# Fitting a nanobody to a PilZ domain protein

A protein surface that mixes greasy side chains, charges and exposed backbone poses an awkward problem. A binder has to match its shape while compensating every polar group it pulls away from water. Here that surface belongs to a PilZ domain-containing protein from Alphaproteobacteria, and the binder is a nanobody. All the structures and binding outcomes below are computed predictions, and none comes from an assay.

Target sequence: MRPCVNFGSNLAYSEIRREGREDVYYRARAFGPDAKQLNFIIVNISPHGLMARCDDAFETGARIRVVLPHAGTVVADVRWALGGRIGCQFERAIDLASYYELISTMVKAK

Starting nanobody: QVQLVESGGRLVQTGGSLRLSCAASGDTFSIIVMGWFRQAPGKEREFVAAIVLRYGFTYYADSVAGRFTISRDNAKNTVALQMNSLKPEDTAIYYCAASKRKRKFRSEEYWGQGTQVTVSS

The two are predicted to dock like this:
């Protein structure tokens, strides 16, 4: 009898934690749906998304643009916001070559 | 409206484990995210963990990743924080928080009164 992992019903299962998130502290230029610049500090990032300190109000599902070193401007969907933190998923994953350069820059700025 | 009640905070020794619970009551249908924050004396409140209820996505602060696990109990609108390998720096008041869908300029965040966790050496 084997434990069954249901990949289709819960993306928060432990295998998603193998996403390779890096902890950083990087003030990024970011723009809300209305193109206003946000006060946006990335505290955690992976090729698929980020968590940031941001006090601005967003509707759930809002799209924001984030300027990332070596990856250019990416579109991120706001998945949740609570207590001055937001969790976002990129509409397209950052290619790994750009991501490793990005991490090198963000870790140095930390 | 929504009321959040934390429980489970107590004194534990370094290396120990503790499970916090947060029960949501009231108009809970539209809550989309629940989470834990903590505040130690003289420090700003810091993020600990969050769970997106519809999809089950979880998020953790770097300082607790791999040691803490946030989970939900669908039957009771309850979230839990399992804390393992506790350290003295985990000593804080732990607050449960929840948010409904945000629309325009209205903030619909709800906070519990907090539960004290003390980790002795």
């Amino acid at each position: 009898m084997r434990p069954c992992v249901n990949f289709g019903s819960n993306l928060a299962y432990s295998e998603i934690r193998r996403e390779g998130r890096e902890d950083v502290y990087y003030r990024a230029r970011a723009f809300g749906p209305d193109a206003k610049q946000l006060n946006f500090i990335i505290v955690n990032i992976s090729p698929h998304g980020l968590m940031a300190r941001c006090d601005d109000a967003f509707e759930t599902g809002a799209r924001i643009r984030v300027v990332l070193p070596h990856a250019g401007t990416v579109v991120a969907d706001v998945r949740w916001a609570l207590g001055g933190r937001i969790g976002c998923q990129f509409e397209r994953a950052i290619d790994l070559a750009s991501y490793y350069e990005l991490i090198s820059t963000m870790v140095k700025a930390k | 409206q929504v009321q959040l009640v934390e429980s489970g905070g107590r004194l534990v020794q370094t290396g120990g484990s503790l499970r916090l619970s947060c029960a949501a009551s009231g108009d809970t249908f539209s809550i989309i995210v629940m989470g834990w924050f903590r505040q130690a004396p003289g420090k700003e409140r810091e993020f600990v963990a969050a769970i997106v209820l519809r999809y089950g996505f979880t998020y953790y602060a770097d300082s607790v990743a791999g040691r803490f696990t946030i989970s939900r109990d669908n039957a009771k609108n309850t979230v839990a924080l399992q804390m393992n390998s506790l350290k003295p720096e985990d000593t804080a008041i732990y607050y449960c928080a929840a948010s409904k869908r945000k629309r325009k300029f209205r903030s619909e965040e709800y906070w519990g009164q907090g539960t004290q966790v003390t980790v002795s050496s």

Residues are numbered sequentially along each chain, without an antibody numbering scheme. In the starting model, the nanobody's three binding loops (CDR1 to CDR3) and part of its framework gather around target Trp80, Ala81, Leu82 and Gly83, where a strand runs into a loop. Every substitution is in the binder, and each variant is compared with its parent, the best design so far.

Variant 1. What does p.Ser107Ile do to predicted affinity for the target? Prediction: it raises it. Binder Ser107 in CDR3 has no steady partner, whereas isoleucine rests against target Ala57, plausibly burying more nonpolar surface. The pose also moves: binder Tyr59 gains contact with target Arg79 and binder Val52 leaves target Trp80, among other changes, so the benefit may not be purely local. This variant becomes the parent.

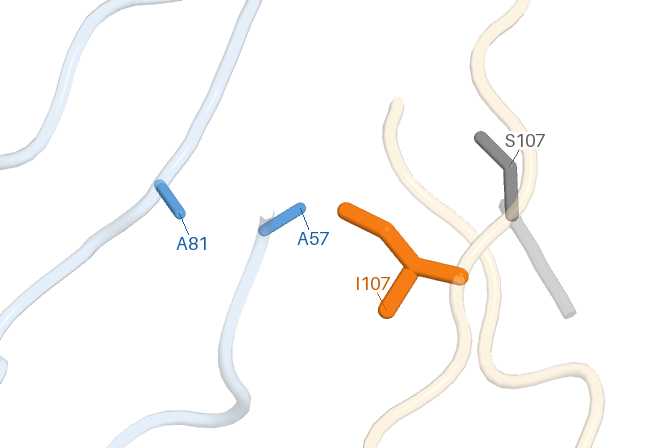
The p.Ser107Ile site with target Ala57 and Ala81, showing the old side chain in gray, the new one in orange and target residues in blue. Dashes in these pictures mark polar contacts in a single prediction; a bond that most other predictions lack is treated as absent in the text.

Variant 2. Does p.Arg101Gln strengthen the binder's modelled hold on the target? Prediction: no, binding gets weaker. Binder Arg101 in CDR3 forms a salt bridge with target Glu59. Glutamine still touches that residue and hydrogen bonds to the side chain and backbone of target Thr60, in a shifted pose. These neutral bonds apparently do not make up for the lost charge pair, and the parent stays.

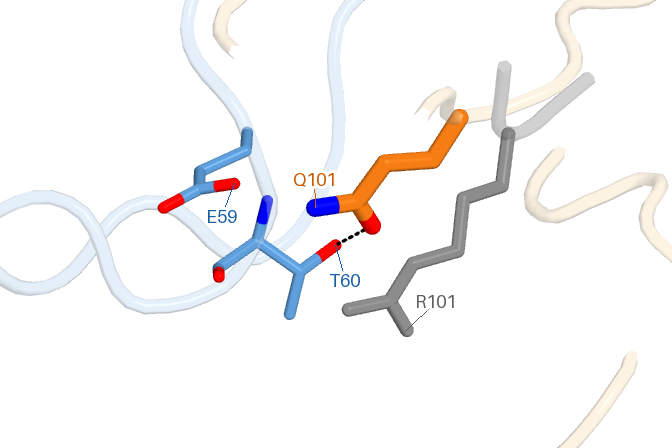
The p.Arg101Gln site with target Glu59 and Thr60, with the parent laid onto the new pose.

Variant 3. Is p.Tyr59Trp expected to favor or disfavor binding? Prediction: it disfavors binding. Binder Tyr59 in CDR2 lies against target Arg79 and Trp80. Tryptophan keeps the contact with target Trp80 but trades Arg79 for Arg21. This suggests that the smaller, hydroxyl-bearing ring suits the spot better, and tyrosine is retained.

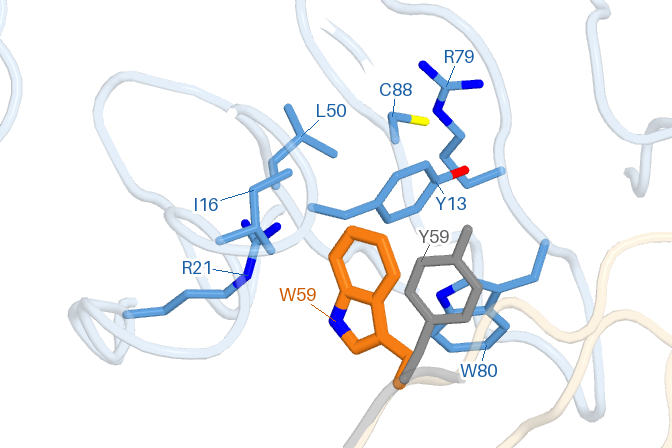
The p.Tyr59Trp site among target residues including Arg21, Arg79 and Trp80.

Variant 4. Good or bad for predicted binding: p.Ala50Trp + p.Thr58Arg + p.Phe105Glu? Prediction: very bad, and the binder can no longer be placed reliably. In the parent, binder Ala50 touches target Trp80, binder Phe105 touches target Pro33, and binder Thr58 has no lasting contact. Tryptophan could crowd the first site, and glutamate puts a charge at the nonpolar second one, but the blame cannot be divided. None is kept.

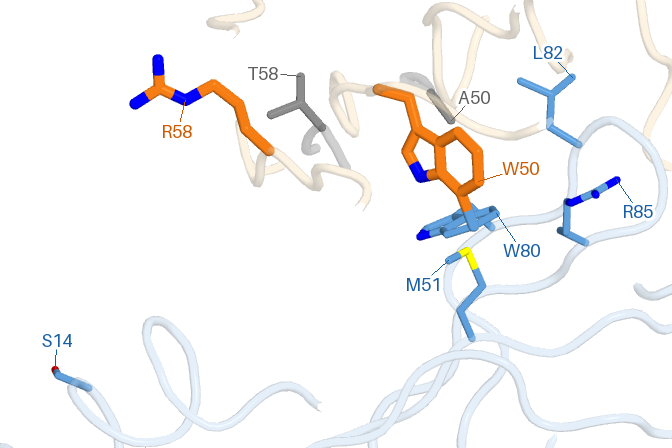
The p.Ala50Trp + p.Thr58Arg sites with target Ser14, Met51, Trp80, Leu82 and Arg85.

Variant 5. Does p.Gly35Tyr + p.Ser99Ile + p.Arg101Lys help, hurt or make no difference in the model? Prediction: it hurts badly, leaving no trustworthy pose. In the parent, binder Gly35 grazes target Leu82, binder Ser99 hydrogen bonds to the backbone of target Ala81, and binder Arg101 pairs with target Glu59. Lysine preserves the charge, so added bulk beside the target strand is the likelier problem, though this combination cannot prove it. The parent stands.

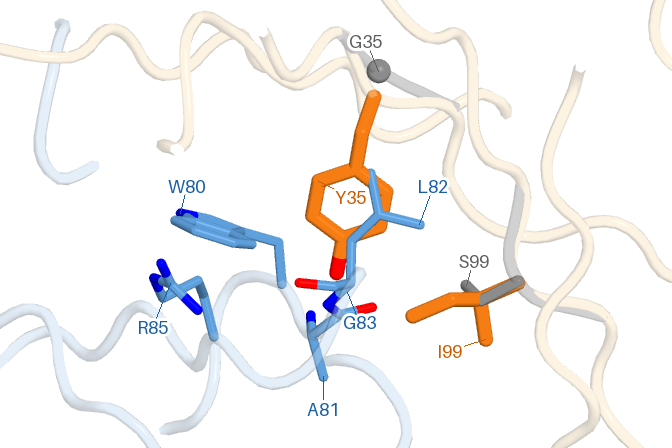
The p.Gly35Tyr + p.Ser99Ile sites, laid onto the parent's pose, with target Trp80, Ala81, Leu82, Gly83 and Arg85.

Variant 6. Relative to the parent, is p.Gly35Ser + p.Thr58Ile predicted to bind more tightly or more loosely? Prediction: far more loosely, with no dependable docked structure. Binder Thr58 has no steady target contact to lose, while binder Gly35 sits at the edge of target Leu82. Even serine may be too much at position 35, although isoleucine could instead be disturbing CDR2. Both are dropped.

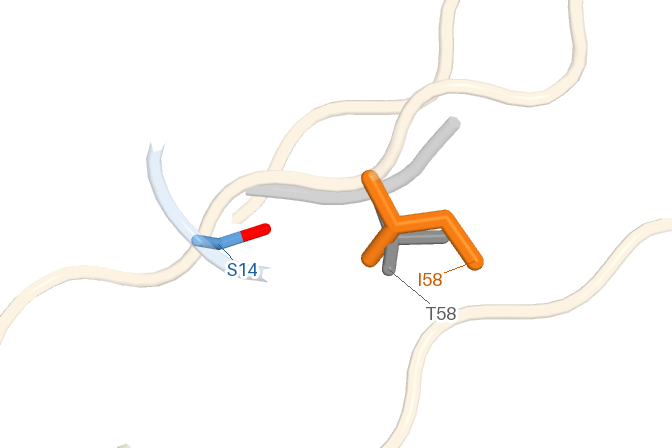
The p.Thr58Ile site, laid onto the parent's pose, with target Ser14.

Variant 7. What happens to computed affinity with p.Ile32Leu + p.Ala98Val? Prediction: it rises. Binder residue 32 in CDR1 touches target Glu59 before and after, and binder residue 98 in CDR3 still only brushes target Leu82. Elsewhere, binder Ala50 loses contact with target Trp80. The contacts do not explain the gain, and both substitutions pass into the new parent.

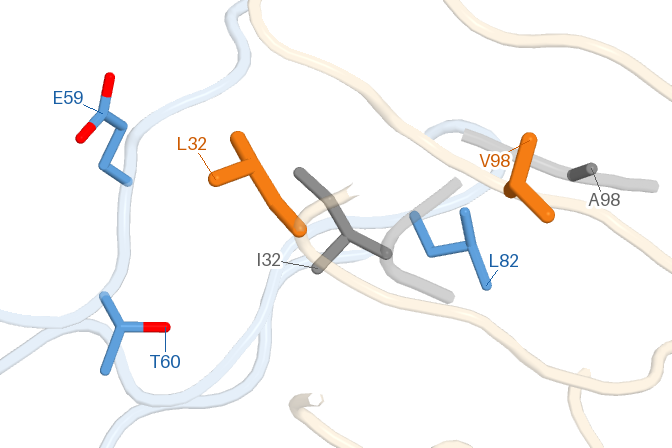
The p.Ile32Leu + p.Ala98Val sites with target Glu59, Thr60 and Leu82.

Variant 8. Does p.Met34Thr + p.Val52Arg + p.Arg54Lys strengthen predicted binding? Prediction: no, it weakens it. Binder Val52 in CDR2 skims target Thr60, Arg79 and Trp80. Arginine leans on target Thr60 but brings its positive charge near that of Arg79, and binder Tyr55 loses its own contact with the threonine. Binder residue 34 stays marginal and residue 54 unengaged. An awkward fit for arginine among these neighbors is a reasonable guess, and the parent is unchanged.

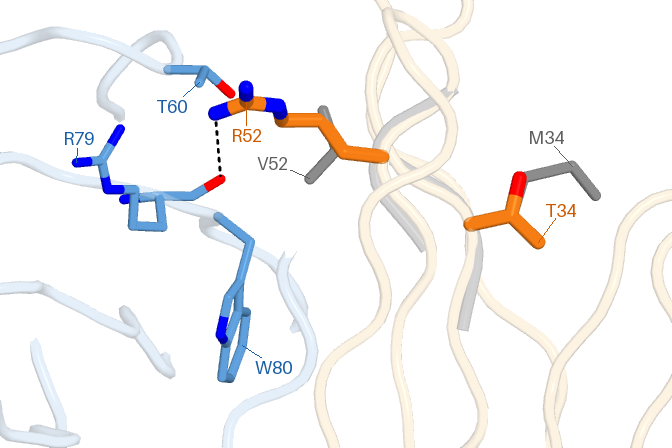
The p.Met34Thr + p.Val52Arg sites with target Thr60, Arg79 and Trp80.

Variant 9. Does p.Val52Arg + p.Val98Ala favor or disfavor modelled binding? Prediction: it strongly disfavors it. Binder Arg52 hydrogen bonds to target Thr60 but again sits near target Arg79, while the restored binder Ala98 remains at the fringe of target Leu82. The pose shifts, separating binder Tyr55 from target Thr60 and binder Ile107 from target Phe58. Contacts regained with target Trp80 and Ala81 apparently fail to compensate. Either substitution could contribute, and neither is kept.

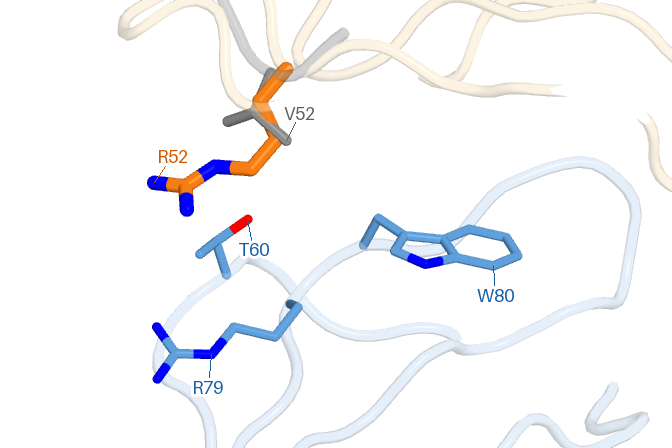
The p.Val52Arg site with target Thr60, Arg79 and Trp80.

Variant 10. Is p.Ala50Glu + p.Gly56Trp + p.Ala97Ser good or bad for computed binding? Prediction: very bad, and no credible complex emerges. Binder Ala97 sits against target Leu82 in the parent, whereas binder Ala50 and Gly56 have no steady partners. Serine makes a nonpolar contact more polar, and the other substitutions add charge and bulk to CDR2. Any of these could be responsible, and all are discarded.

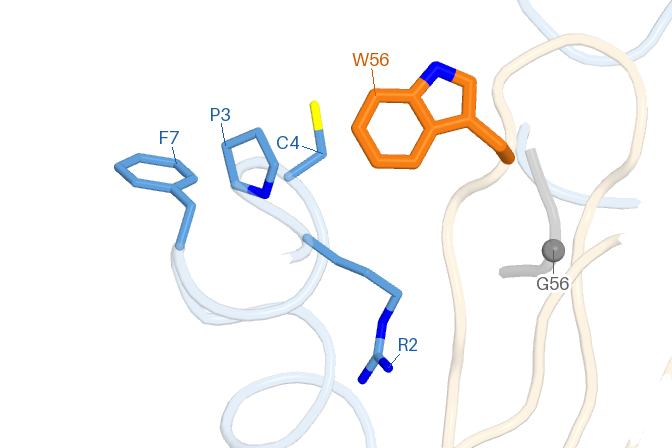
The p.Gly56Trp site with target Arg2, Pro3, Cys4 and Phe7.

Variant 11. How does p.Gly35Arg rate in the model: helpful, harmful or neutral? Prediction: very harmful, with no convincing placement of the binder. This time the change at binder Gly35 in CDR1 is isolated. Its faint contact with target Leu82 may mean that glycine's job is to leave room, an inference that also fits the variants carrying tyrosine and serine. Glycine stays.

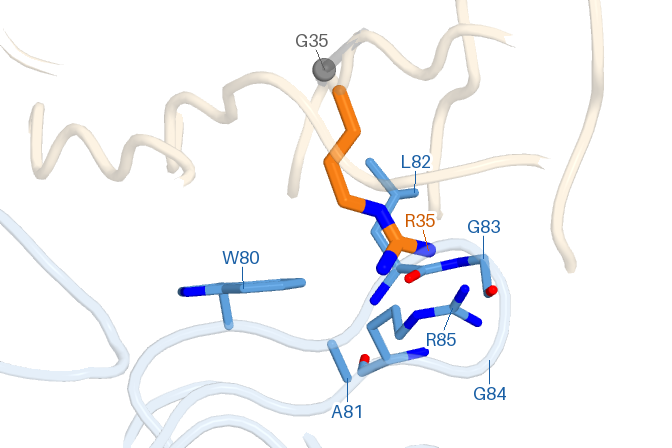
The p.Gly35Arg site, laid onto the parent's pose, with target Trp80 through Arg85.

Variant 12. Is p.Arg54Lys + p.Tyr55Asp + p.Lys102Val expected to be a tighter or a looser binder than its parent? Prediction: tighter. Binder Tyr55 touches target Thr60, whereas aspartate forms a salt bridge with target Arg79. The pose adjusts, and binder Ala50 meets target Trp80 again. Binder residues 54 and 102 have no steady contact before or after, so the new charge pair is the most visible explanation, though it is not tested alone. All three substitutions are carried forward.

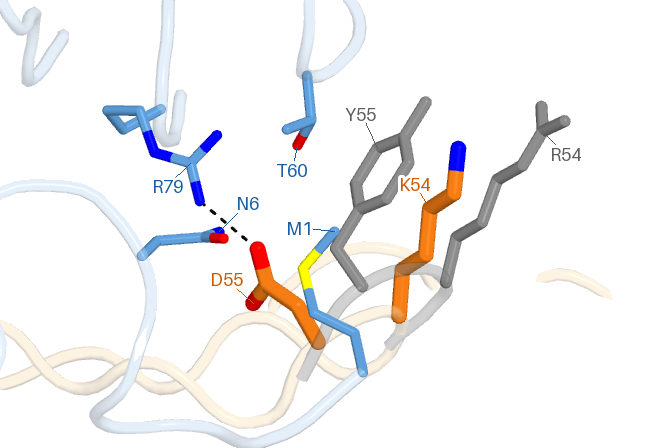
The p.Arg54Lys + p.Tyr55Asp sites with target Met1, Asn6, Thr60 and Arg79.

Variant 13. What does p.Val52Arg + p.Phe57Ser do to predicted affinity? Prediction: it leaves it about the same. Where binder Val52 only skims the surface, arginine lies against target Thr60 and Arg79 and hydrogen bonds to the latter's backbone, despite their like charges. Binder Phe57 touches target Pro3 and Cys4, whereas serine merely grazes target Arg79. Gains and losses may cancel, and the parent is retained.

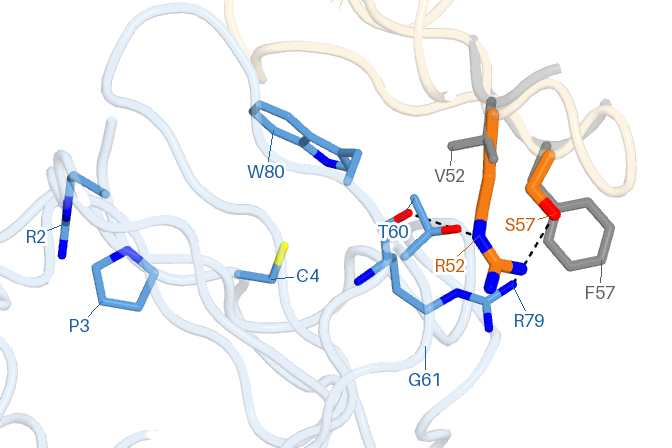
The p.Val52Arg + p.Phe57Ser sites among target residues including Pro3, Cys4, Thr60 and Arg79.

Variant 14. Does p.Val52Arg alone strengthen the modelled grip? Prediction: no, binding gets much weaker. Binder Arg52 again reaches target Thr60 and the backbone of target Arg79, close to its positive charge, but now binder Val33 and Ala50 lose contact with target Trp80. Comparison with variant 13 shows that p.Phe57Ser offsets the predicted damage, perhaps by giving arginine room. Valine stays.

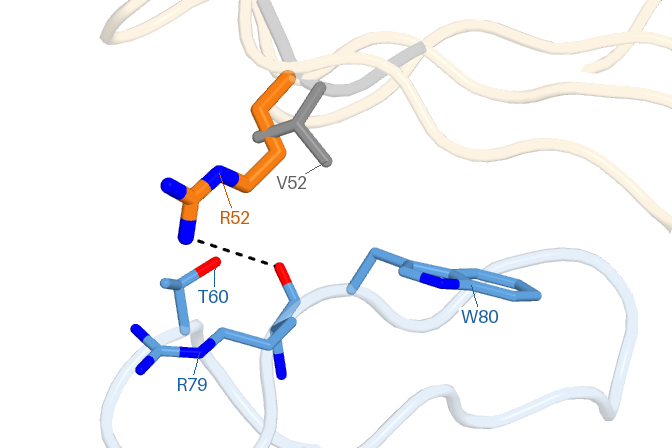
The p.Val52Arg substitution beside target Thr60, Arg79 and Trp80.

Variant 15. Is p.Phe29Ser + p.Met34Thr + p.Arg103Ser predicted to favor or disfavor binding? Prediction: it does neither to any clear degree. Binder residues 29 and 103 have no steady target contact in either form, and binder residue 34 stays at the margin of target Leu82. The pose moves and binder Arg101 gains contact with target Glu59, without evident benefit. These peripheral changes seem tolerated, but they are not adopted.

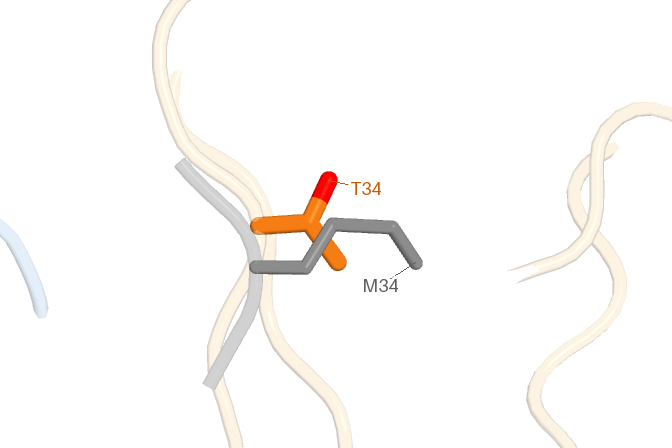
The p.Met34Thr site, with no target residue close enough to be drawn.

Variant 16. Good or bad for modelled binding: p.Val52Arg + p.Phe57Ser + p.Ser99Ala? Prediction: neither. Binder Arg52 again combines a backbone hydrogen bond to target Arg79 with a close approach of like charges. Binder residue 57 gives up target Pro3 and Cys4 and hydrogen bonds to target Arg79 instead. Alanine at binder position 99 brushes target Ala81 and Leu82 much as serine does, and the resemblance to variant 13 suggests that the hydroxyl is dispensable here. The parent remains.

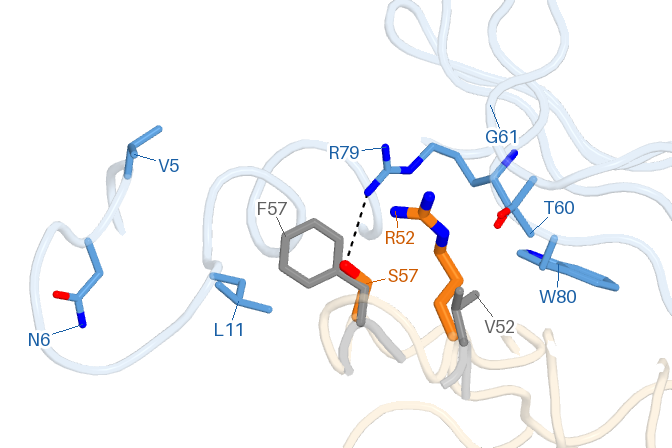
The p.Val52Arg + p.Phe57Ser sites among target residues including Thr60, Gly61, Arg79 and Trp80.

Variant 17. Does p.Ser99Ile help predicted binding, hurt it or leave it alone? Prediction: it hurts severely, and the binder finds no reliable pose. Binder Ser99 in CDR3 lies just within reach of target Ala81 and Leu82. Since alanine is tolerated in variant 16, the branched bulk of isoleucine is a likelier cause than the missing hydroxyl. This substitution could also account for variant 5. Serine is kept.

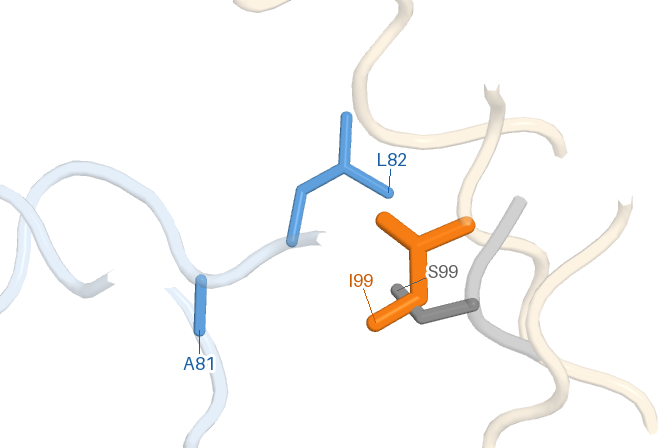
The p.Ser99Ile site with target Ala81 and Leu82.

Variant 18. Compared with the parent, is p.Gly56Tyr + p.Tyr59Leu + p.Ala97Leu a tighter or a looser binder in the model? Prediction: much looser. Binder Tyr59 lies against target Arg79 and Trp80 and hydrogen bonds to the arginine, while leucine keeps only the tryptophan contact. Binder residue 97 still meets target Leu82, binder residue 56 stays unengaged, and the pose shifts. The loss of target Arg79 echoes variant 3, although extra bulk at the other positions may also matter. None is kept.

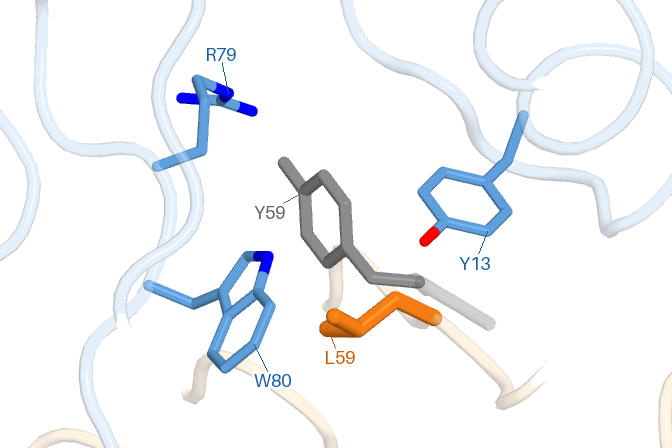
The p.Tyr59Leu site with target Tyr13, Arg79 and Trp80.

Variant 19. What does p.Glu109His do to computed affinity? Prediction: it raises it. Binder Glu109 in CDR3 touches target Leu82 and hydrogen bonds to the backbone of target Gly83. Histidine does the same and also settles against the glycine, whose lack of a side chain may suit a flat ring. Meanwhile, binder Ser99 engages target Leu82 and the backbone of Ala81, and binder Leu32 meets target Glu59, though binder Ala50 leaves target Trp80. The substitution is kept.

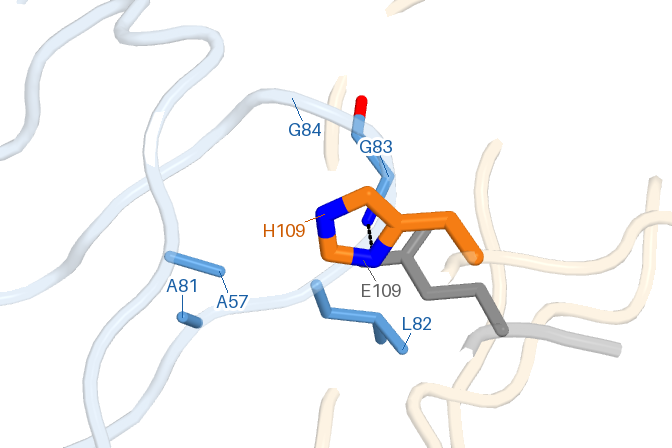
The p.Glu109His site with target Ala57, Ala81, Leu82, Gly83 and Gly84.

The best design overall is variant 19, which differs from the start by p.Ile32Leu + p.Arg54Lys + p.Tyr55Asp + p.Ala98Val + p.Lys102Val + p.Ser107Ile + p.Glu109His. Its predicted binding is far better than that of the starting nanobody, and its interface is modelled with confidence.

Final nanobody: QVQLVESGGRLVQTGGSLRLSCAASGDTFSILVMGWFRQAPGKEREFVAAIVLKDGFTYYADSVAGRFTISRDNAKNTVALQMNSLKPEDTAIYYCAVSKRVRKFRIEHYWGQGTQVTVSS

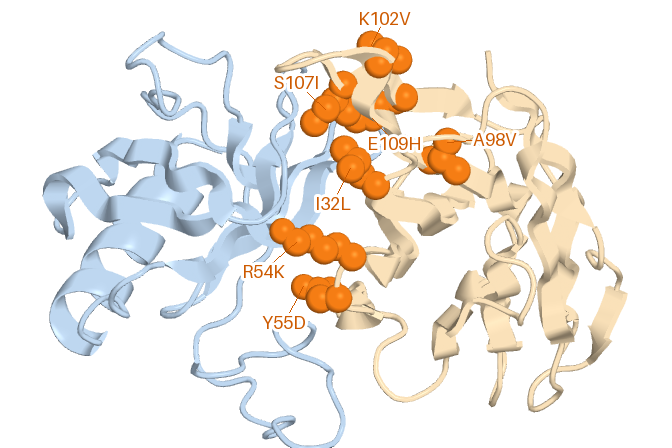
The whole final complex, with the target in pale blue, the binder in pale orange and side chains that differ from the start as orange spheres.

So what does this target want from a binder? The predictions favor a close, largely nonpolar cover over target Trp80 through Gly83. Binder Val33, Phe47, Val52 and Tyr59 surround the tryptophan, while binder Phe37, Ala97, His109 and Trp111 cover the leucine and glycine between them. Several of these are never varied, so their role is inferred from contacts alone. Small residues appear to complete the fit, with glycine at binder position 35 and serine, or perhaps alanine, at 99.

Around that center, the predictions favor isoleucine at binder position 107 against target Ala57, histidine at 109 against target Gly83, and tyrosine at 59 spanning target Arg79 and Trp80. They also favor complementary charges: binder Arg101 opposite target Glu59 and, less certainly, binder Asp55. The latter's salt bridge to target Arg79 appears on its introduction but is not among the final design's contacts. In that final model, binder framework residues Glu44 and Asp62 pair with target Arg53 and Arg21, respectively.

The predictions argue against adding bulk at binder positions 35 and 99, swapping binder Tyr59 for tryptophan or Arg101 for glutamine, and placing arginine at binder position 52 while Phe57 remains. A residue that hardly contacts this target is not necessarily free to grow, because the space it leaves may be where the target has to sit.